Biochemist: The target is Toprim-like, from Nitrobacteraceae.
Target sequence: MGLNGVRKLIFNQDAVSQAKNIYICEGVTDTLSATEMGLTAIGLTGASTTFSTNLLRSMRSKTAYIIPDNDEAGKAMEARVTALFRRAGIQFVVQRVPHGKDLNDYLVWRKQK
Starting binder sequence: QSKKEREKLKKQFKKIFGEVYEKLKEAKKNGLPQSHTLRKILAAARKAAKSPEEYKQLLEEFGELVLEIFNQ

The predicted pose of the binder on its target:
């Protein structure tokens, strides 16, 4: 359901139970790239994606690494998610993509080295 | 040659997408875990891609399909 008022699911959210450090990515592609790099990652599937109360509760015992894209949508995601996690009592760190626009760019750059 | 290889790769990946697409639809509908199916697709992409650029393209194509499922 893509209509207003319908909660969009977090991609790969069952991964939260698998690690203490959880990477929060902007989309499915970045989540796949993070997973390829060996990280435990979940992905927002759009600007209206929300975290369920149960998911937030499970993340209170974890450290979240928020990885916004290097663009305006990434700044908006960072602002929204950090405010949510601060309100929910979830520990987090914001990490910038070290090279390129997003994690998939970074993955390609790393593999070319 | 490389156009033929890319079409073969897309066809192979579309076969995998079809299977993953149906599994992801059912998992979303029934609230089942996704991570095992995802790791199988990443392994298939690693075996199919001949360069980092091909791998990136395959991940982008797969990501777009998954977004369609999650944004329905």
């Amino acid at each position: 359901m893509g209509l207003n008022g319908v909660r969009k699911l977090i991609f790969n959210q069952d991964a939260v139970s698998q690690a203490k450090n959880i990477y929060i990515c902007e989309g499915v592609t970045d989540t796949l790239s993070a997973t390829e790099m060996g990280l435990t990652a979940i992905g927002l599937t759009g600007a209206s994606t929300t975290f369920s109360t149960n998911l937030l509760r499970s993340m209170r015992s974890k450290t979240a690494y928020i990885i916004p894209d290097n663009d305006e949508a990434g700044k908006a995601m960072e602002a929204r998610v950090t405010a949510l996690f601060r309100r929910a009592g979830i520990q987090f760190v914001v990490q910038r993509v070290p090279h390129g626009k997003d994690l998939n760019d970074y993955l390609v750059w790393r593999k070319q080295k | 040659q490389s156009k033929k290889e890319r079409e073969k790769l897309k066809k192979q990946f579309k076969k995998i997408f079809g299977e993953v697409y149906e599994k992801l639809k059912e998992a979303k509908k029934n609230g089942l875990p996704q991570s095992h199916t995802l790791r199988k697709i990443l392994a298939a992409a690693r075996k199919a891609a001949k360069s980092p650029e091909e791998y990136k393209q395959l991940l982008e194509e797969f990501g777009e399909l998954v977004l369609e499922i999650f944004n329905q």
Whether each change strengthens, weakens or preserves binding was judged by computation, as were the structures; nothing here was measured. Can I order R46Y+P52Q+Q72L without worrying about losing binding?

Structural biologist: No, binding is predicted to drop. On the binder, R46 is in helix 2, P52 in helix 3 and Q72 in the tail loop. Neither the starting design nor this variant has a modelled placement on the target that can be trusted, so contacts can't explain the result. The starting design stays the reference.

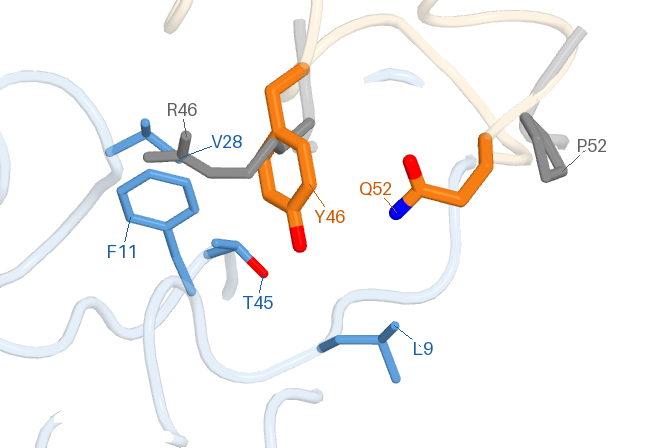
R46Y and P52Q, with old side chains gray, new ones orange and target residues L9, F11, V28 and T45 blue; the old binder is laid onto the new pose. The close-ups each come from a single predicted structure, whose polar contacts are dashed; the text follows the consensus of the predictions, so the two can differ.

Biochemist: Tell me whether the S35T+R46L+E53D variant gains or loses affinity for the target.

Structural biologist: It loses affinity, by prediction. S35 and R46 are in helix 2, E53 in helix 3. Again there is no reliable placement before or after, so I can't say which substitution hurts, or how. The reference is unchanged.

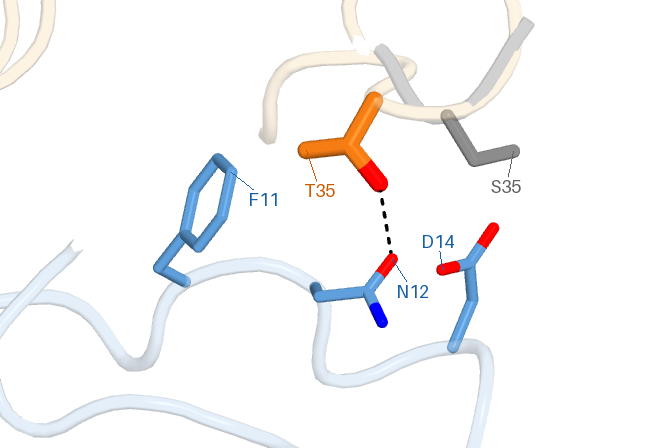
S35T near target residues F11, N12 and D14, with the old binder laid onto the new pose.

Biochemist: I only have budget for variants that improve binding. Does L42F+Y55F+K56G+V66I qualify?

Structural biologist: It qualifies; predicted binding goes up by a large margin, and a trustworthy placement appears. In helix 2, F42 packs against target L32, T35 and E36. In helix 3, F55 packs against target E36, L107 and K111, the backbone of G56 hydrogen-bonds to target N104, and I66 sits against target F11 and V28. More nonpolar surface at 55 probably helps, but the four changes came together, so none earns the credit alone. This variant becomes the reference.

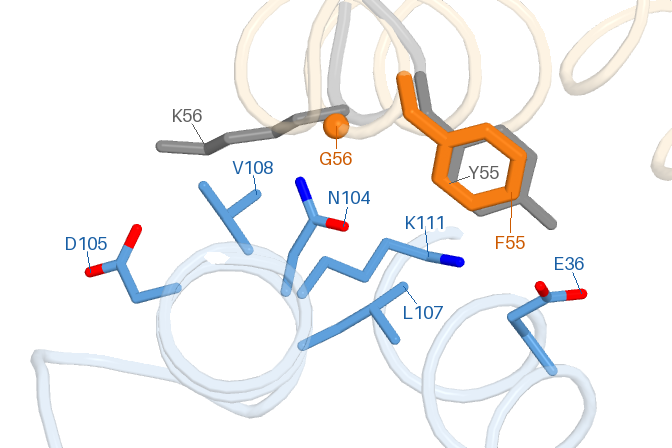
Y55F and K56G near target residues E36, N104, D105, L107, V108 and K111.

Biochemist: Suppose someone swapped in P33L+L38S+R46K+F55W. Would that be an upgrade for binding?

Structural biologist: No, a large downgrade is predicted. In the reference, P33, in the loop before helix 2, packs against target D14; L38 covers target F11; R46 forms a salt bridge with target E36; and F55 has the contacts we just saw. The variant has no dependable placement, so none of these can be counted on. Small, polar serine is probably a poor stand-in for leucine against F11. The reference stands.

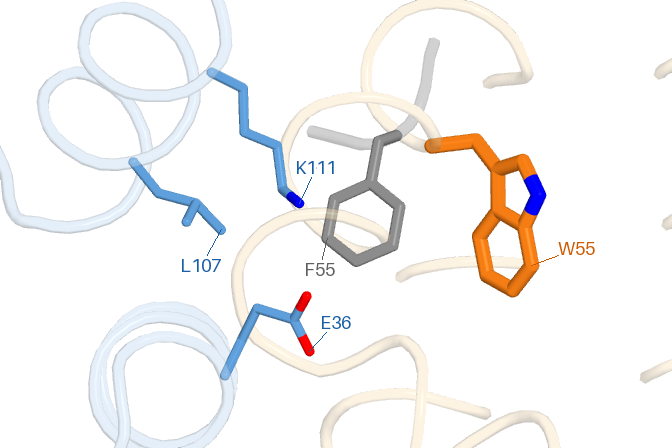
F55W near target residues E36, L107 and K111, with the variant laid onto the earlier design's pose.

Biochemist: Would the I41E+F55H+L67F+F70P variant be a stronger or a weaker candidate for binding the target?

Structural biologist: Much weaker, it seems from the predictions. I41, in helix 2, has no lasting contact in the reference. In helix 3, F55 packs as before, L67 rests on target T45, and F70 reaches target L9, F11 and T45. The variant's placement can't be trusted. Histidine's more polar ring may suit position 55 less well than phenylalanine's. We keep the reference.

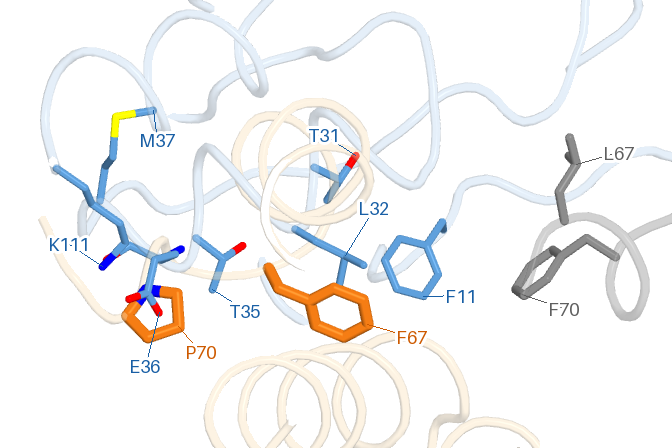
L67F and F70P near target residues F11, T31, L32, T35, E36, M37 and K111, with the variant laid onto the earlier design's pose.

Biochemist: Can I order Q34A+L38E+F62M and be confident of keeping binding?

Structural biologist: No, binding is predicted to fall sharply. Q34, at the start of helix 2, packs against target F11 and N12; its side chain hydrogen-bonds to the backbone of N12, and its own backbone bonds to target D14. L38 covers F11, while F62, in helix 3, only grazes target L32. The variant loses its reliable placement. Alanine can't make glutamine's side-chain hydrogen bond, which may be part of the cost. The reference remains.

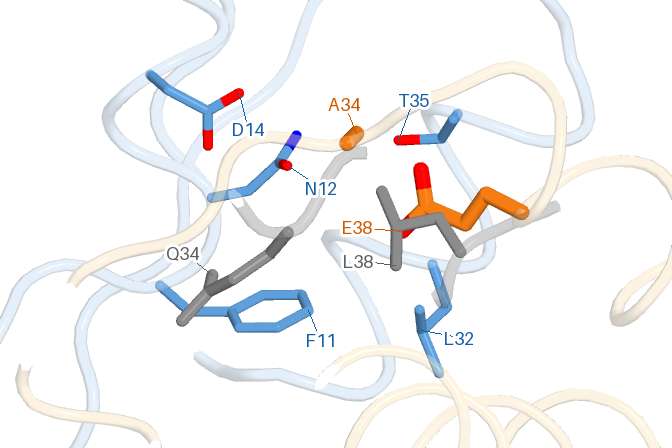
Q34A and L38E near target residues F11, N12, D14, L32 and T35, with the variant laid onto the earlier design's pose.

Biochemist: Does the F42Y+R46A+G56N+L67M variant gain or lose affinity?

Structural biologist: It loses a great deal of affinity, according to the predictions. At stake are F42's packing on target L32, T35 and E36, R46's salt bridge with E36, G56's backbone hydrogen bond to N104, and L67's contact with T45. No trustworthy placement survives. Alanine has no charge to pair with E36, a likely loss, though the other three changes may matter as much. The reference holds.

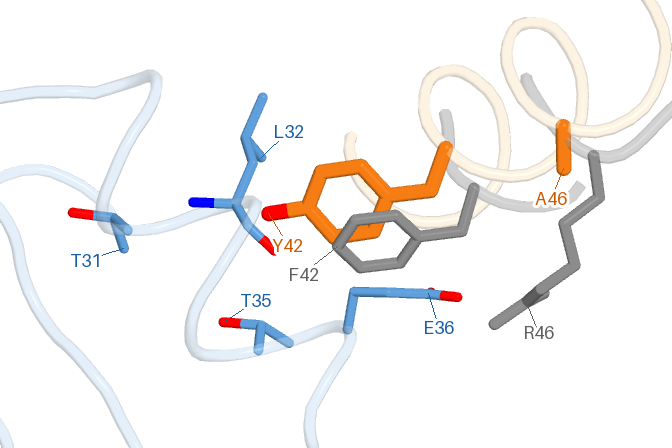
F42Y and R46A near target residues T31, L32, T35 and E36, with the variant laid onto the earlier design's pose.

Biochemist: If I'm paying only for improvements, does P33I+L38M+R46Y make the list?

Structural biologist: It doesn't; predicted binding goes down, and by a lot. The reference has P33 against target D14, L38 against F11 and R46 paired with E36, and the variant has no dependable placement to replace them. Tyrosine lacks arginine's positive charge, so the pairing with E36 is probably missed. L38M is harder to explain, since methionine is also nonpolar. The reference carries on.

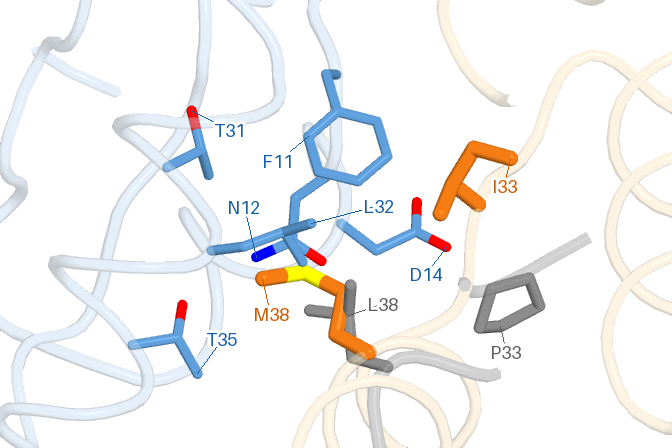
P33I and L38M near target residues F11, N12, D14, T31, L32 and T35.

Biochemist: Suppose someone swapped in R46S+I66T+Q72D. Is that an upgrade?

Structural biologist: No, it's a steep downgrade by prediction. R46 holds its salt bridge with target E36, I66 packs against target F11 and V28, and Q72 touches nothing consistently. The variant's placement is unreliable. Threonine is smaller and more polar than isoleucine, so it probably covers F11 and V28 less well. The reference stays put.

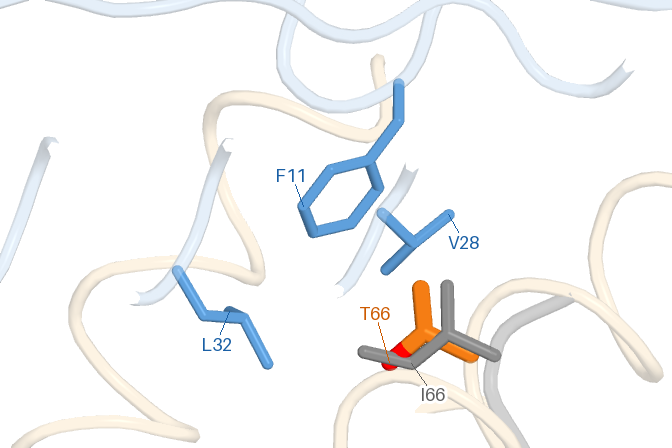
I66T near target residues F11, V28 and L32, with the variant laid onto the earlier design's pose.

Biochemist: Would Q34N+F42W+N71A be a stronger or a weaker candidate?

Structural biologist: Far weaker, the predictions suggest. Q34 contacts target F11, N12 and D14, F42 packs on L32, T35 and E36, and N71, at the end of helix 3, hydrogen-bonds to target K8. None of that can be relied on in the variant. Tryptophan may simply be too big for the space F42 occupies. The reference is retained.

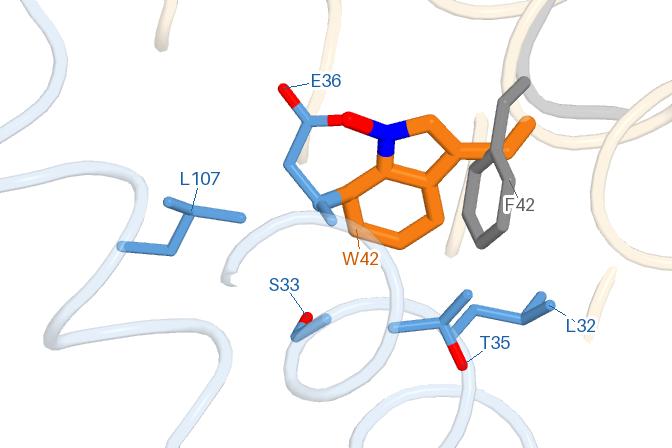
F42W near target residues L32, S33, T35, E36 and L107.

Biochemist: Can I order L38I, on its own, without worrying about binding?

Structural biologist: Yes, binding is predicted to improve. L38 touches only target F11; I38 packs on F11, N12 and L32. That outweighs some losses elsewhere: P33's packing and Q34's backbone hydrogen bond, both to D14, and F70's contact with L9. As the only substitution, L38I gets the credit, probably through its wider nonpolar contact. It joins the reference.

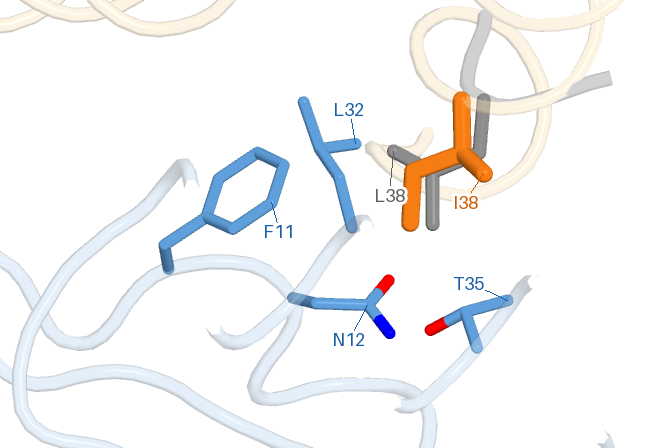
L38I near target residues F11, N12, L32 and T35.

Biochemist: Which way does affinity go for F55D+L59Y+N71D?

Structural biologist: Down, by a large predicted margin. All three sites are in helix 3. F55 packs on target E36, L107 and K111, L59 packs on L32, and N71 just brushes R7, L9 and T45. The variant has no placement worth trusting. Aspartate would put a negative charge near E36, which is also negative, a likely penalty. The L38I design remains the reference.

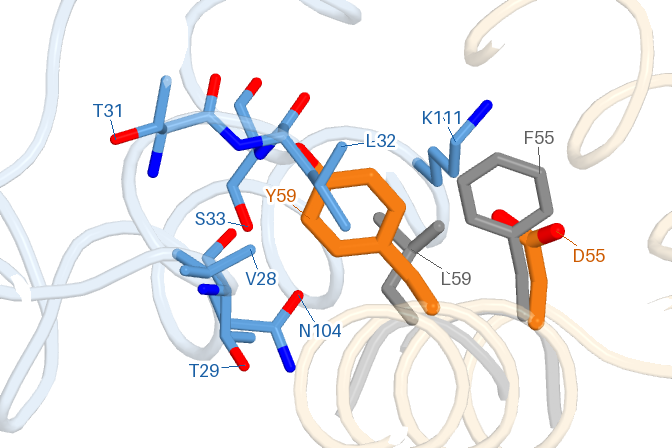
F55D and L59Y near target residues V28, T29, T31, L32, S33, N104 and K111, with the variant laid onto the earlier design's pose.

Biochemist: My budget still covers only gains. Does F42L+G63A+F70Y qualify?

Structural biologist: It qualifies; binding is predicted to go up. L42 keeps all of F42's contacts, with target L32, T35 and E36. In helix 3, A63 packs on target V28 and T29, where G63 made only light contact, and Y70 gives up a faint touch on L9. Q34's backbone now bonds to D14, and S35 gains hydrogen bonds to N12 and D14. Alanine's added nonpolar surface may help, but the credit is shared. This is the new reference.

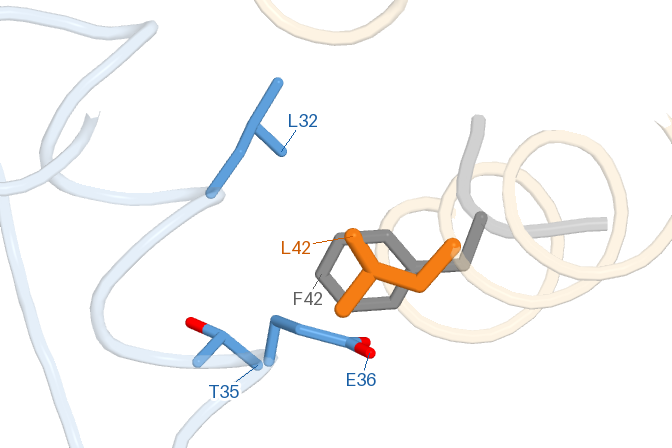
F42L near target residues L32, T35 and E36.

Biochemist: Would F55K+G56K+E60Q be an upgrade?

Structural biologist: No, a large downgrade is predicted. K55 gains a salt bridge with target E36 but loses L107 and sits close to K111, another positive charge. K56 packs on N104 and V108 and pairs with D105, yet the backbone hydrogen bond to N104 goes. Q60 only skims T29, where E60 packed. Q34's packing on F11 and N12 and L59's on L32 also vanish. Repulsion between K55 and K111 probably contributes. The reference is kept.

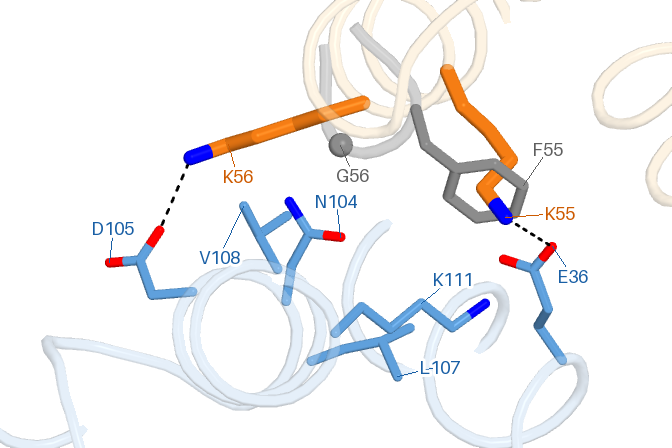
F55K and G56K near target residues E36, N104, D105, L107, V108 and K111.

Biochemist: Is the Q12K+I41V+N71S variant a stronger or a weaker candidate?

Structural biologist: Stronger, it seems from the predictions. V41 now packs on target L32, which I41 did not. K12, in helix 1, has no lasting contact, like Q12 before it, and S71 trades a light touch on R7 for one on G2. Hydrogen bonds from Q34 and S35 to D14 are lost, as is E60's packing on T29. These mixed contacts don't clearly explain the gain. The variant becomes the reference.

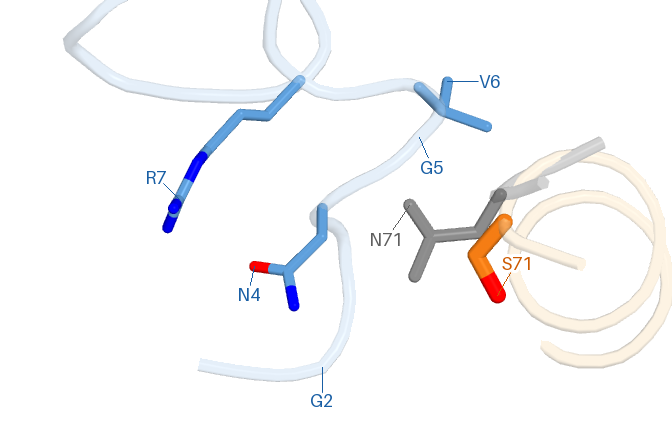
N71S near target residues G2, N4, G5, V6 and R7.

Biochemist: Can I order L42I+F55N+E60H+A63S without risking binding?

Structural biologist: No, binding is predicted to drop severely, and the binder shifts on the target. I42 keeps L42's contacts, and S63 keeps A63's while adding a hydrogen bond to T29. N55, however, swaps its packing on E36, L107 and K111 for a hydrogen bond to E36. H60 still grazes T29 but no longer N104. Losing the nonpolar ring at 55 is a plausible cause, though not an isolated one. The reference is not replaced.

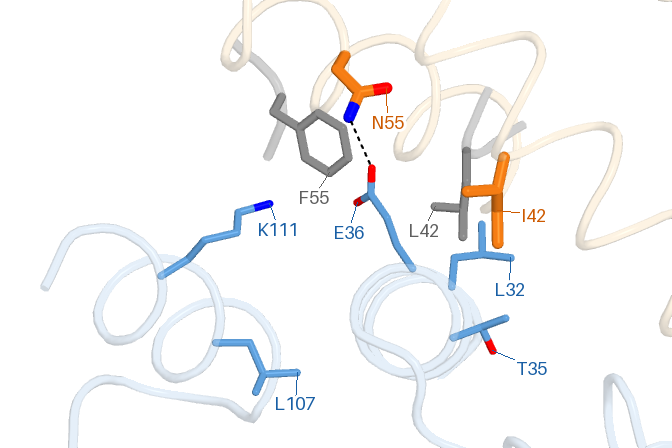
L42I and F55N near target residues L32, T35, E36, L107 and K111.

Biochemist: So which design finishes on top?

Structural biologist: The Q12K+I41V+N71S variant, which also carries the earlier gains. It is predicted to bind far better than the starting design.
Final binder sequence: QSKKEREKLKKKFKKIFGEVYEKLKEAKKNGLPQSHTIRKVLAAARKAAKSPEEFGQLLEEFAELILEIYSQ

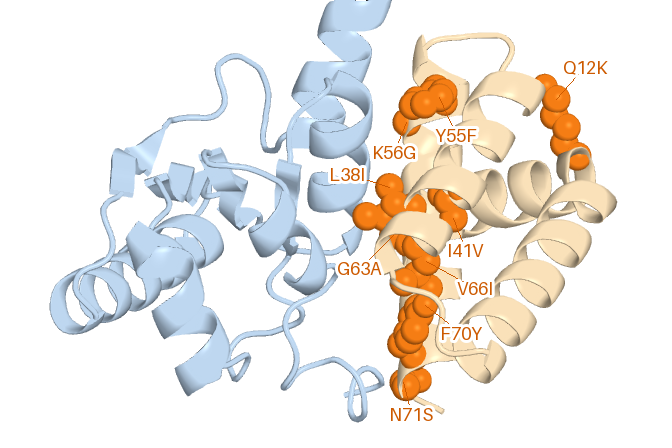
The whole final complex, with the target pale blue, the binder pale orange and the side chains that differ from the start shown as orange spheres.

Biochemist: What does this target want from a binder?

Structural biologist: The predictions favor two helices with a mostly nonpolar face. In helix 2, I38, V41 and L42 cover target L32, with I38 also reaching F11 and N12. Isoleucine at 38 is the one choice tested alone. At 42, leucine works and phenylalanine did earlier; tyrosine and tryptophan appear only in variants that fell.

In helix 3, L59, A63, I66 and L67 supply small or medium nonpolar side chains around V28 and L32. F55 packs on E36, L107 and K111; tryptophan, histidine, aspartate, lysine and asparagine there all came with large predicted losses, always alongside other changes.

Polar groups matter at the edges. Q34 and the backbone of S35 hydrogen-bond to N12, R46 pairs with E36, E53 bonds to Q112, and G56's backbone bonds to N104. Keep R46 and G56: no replacement tried at either has helped since a reliable placement appeared, though none was tested alone.

Avoid polar or charged residues at 38, 55 and 66, and be wary of extra bulk at 42. Those warnings are provisional, because each comes from variants with several substitutions.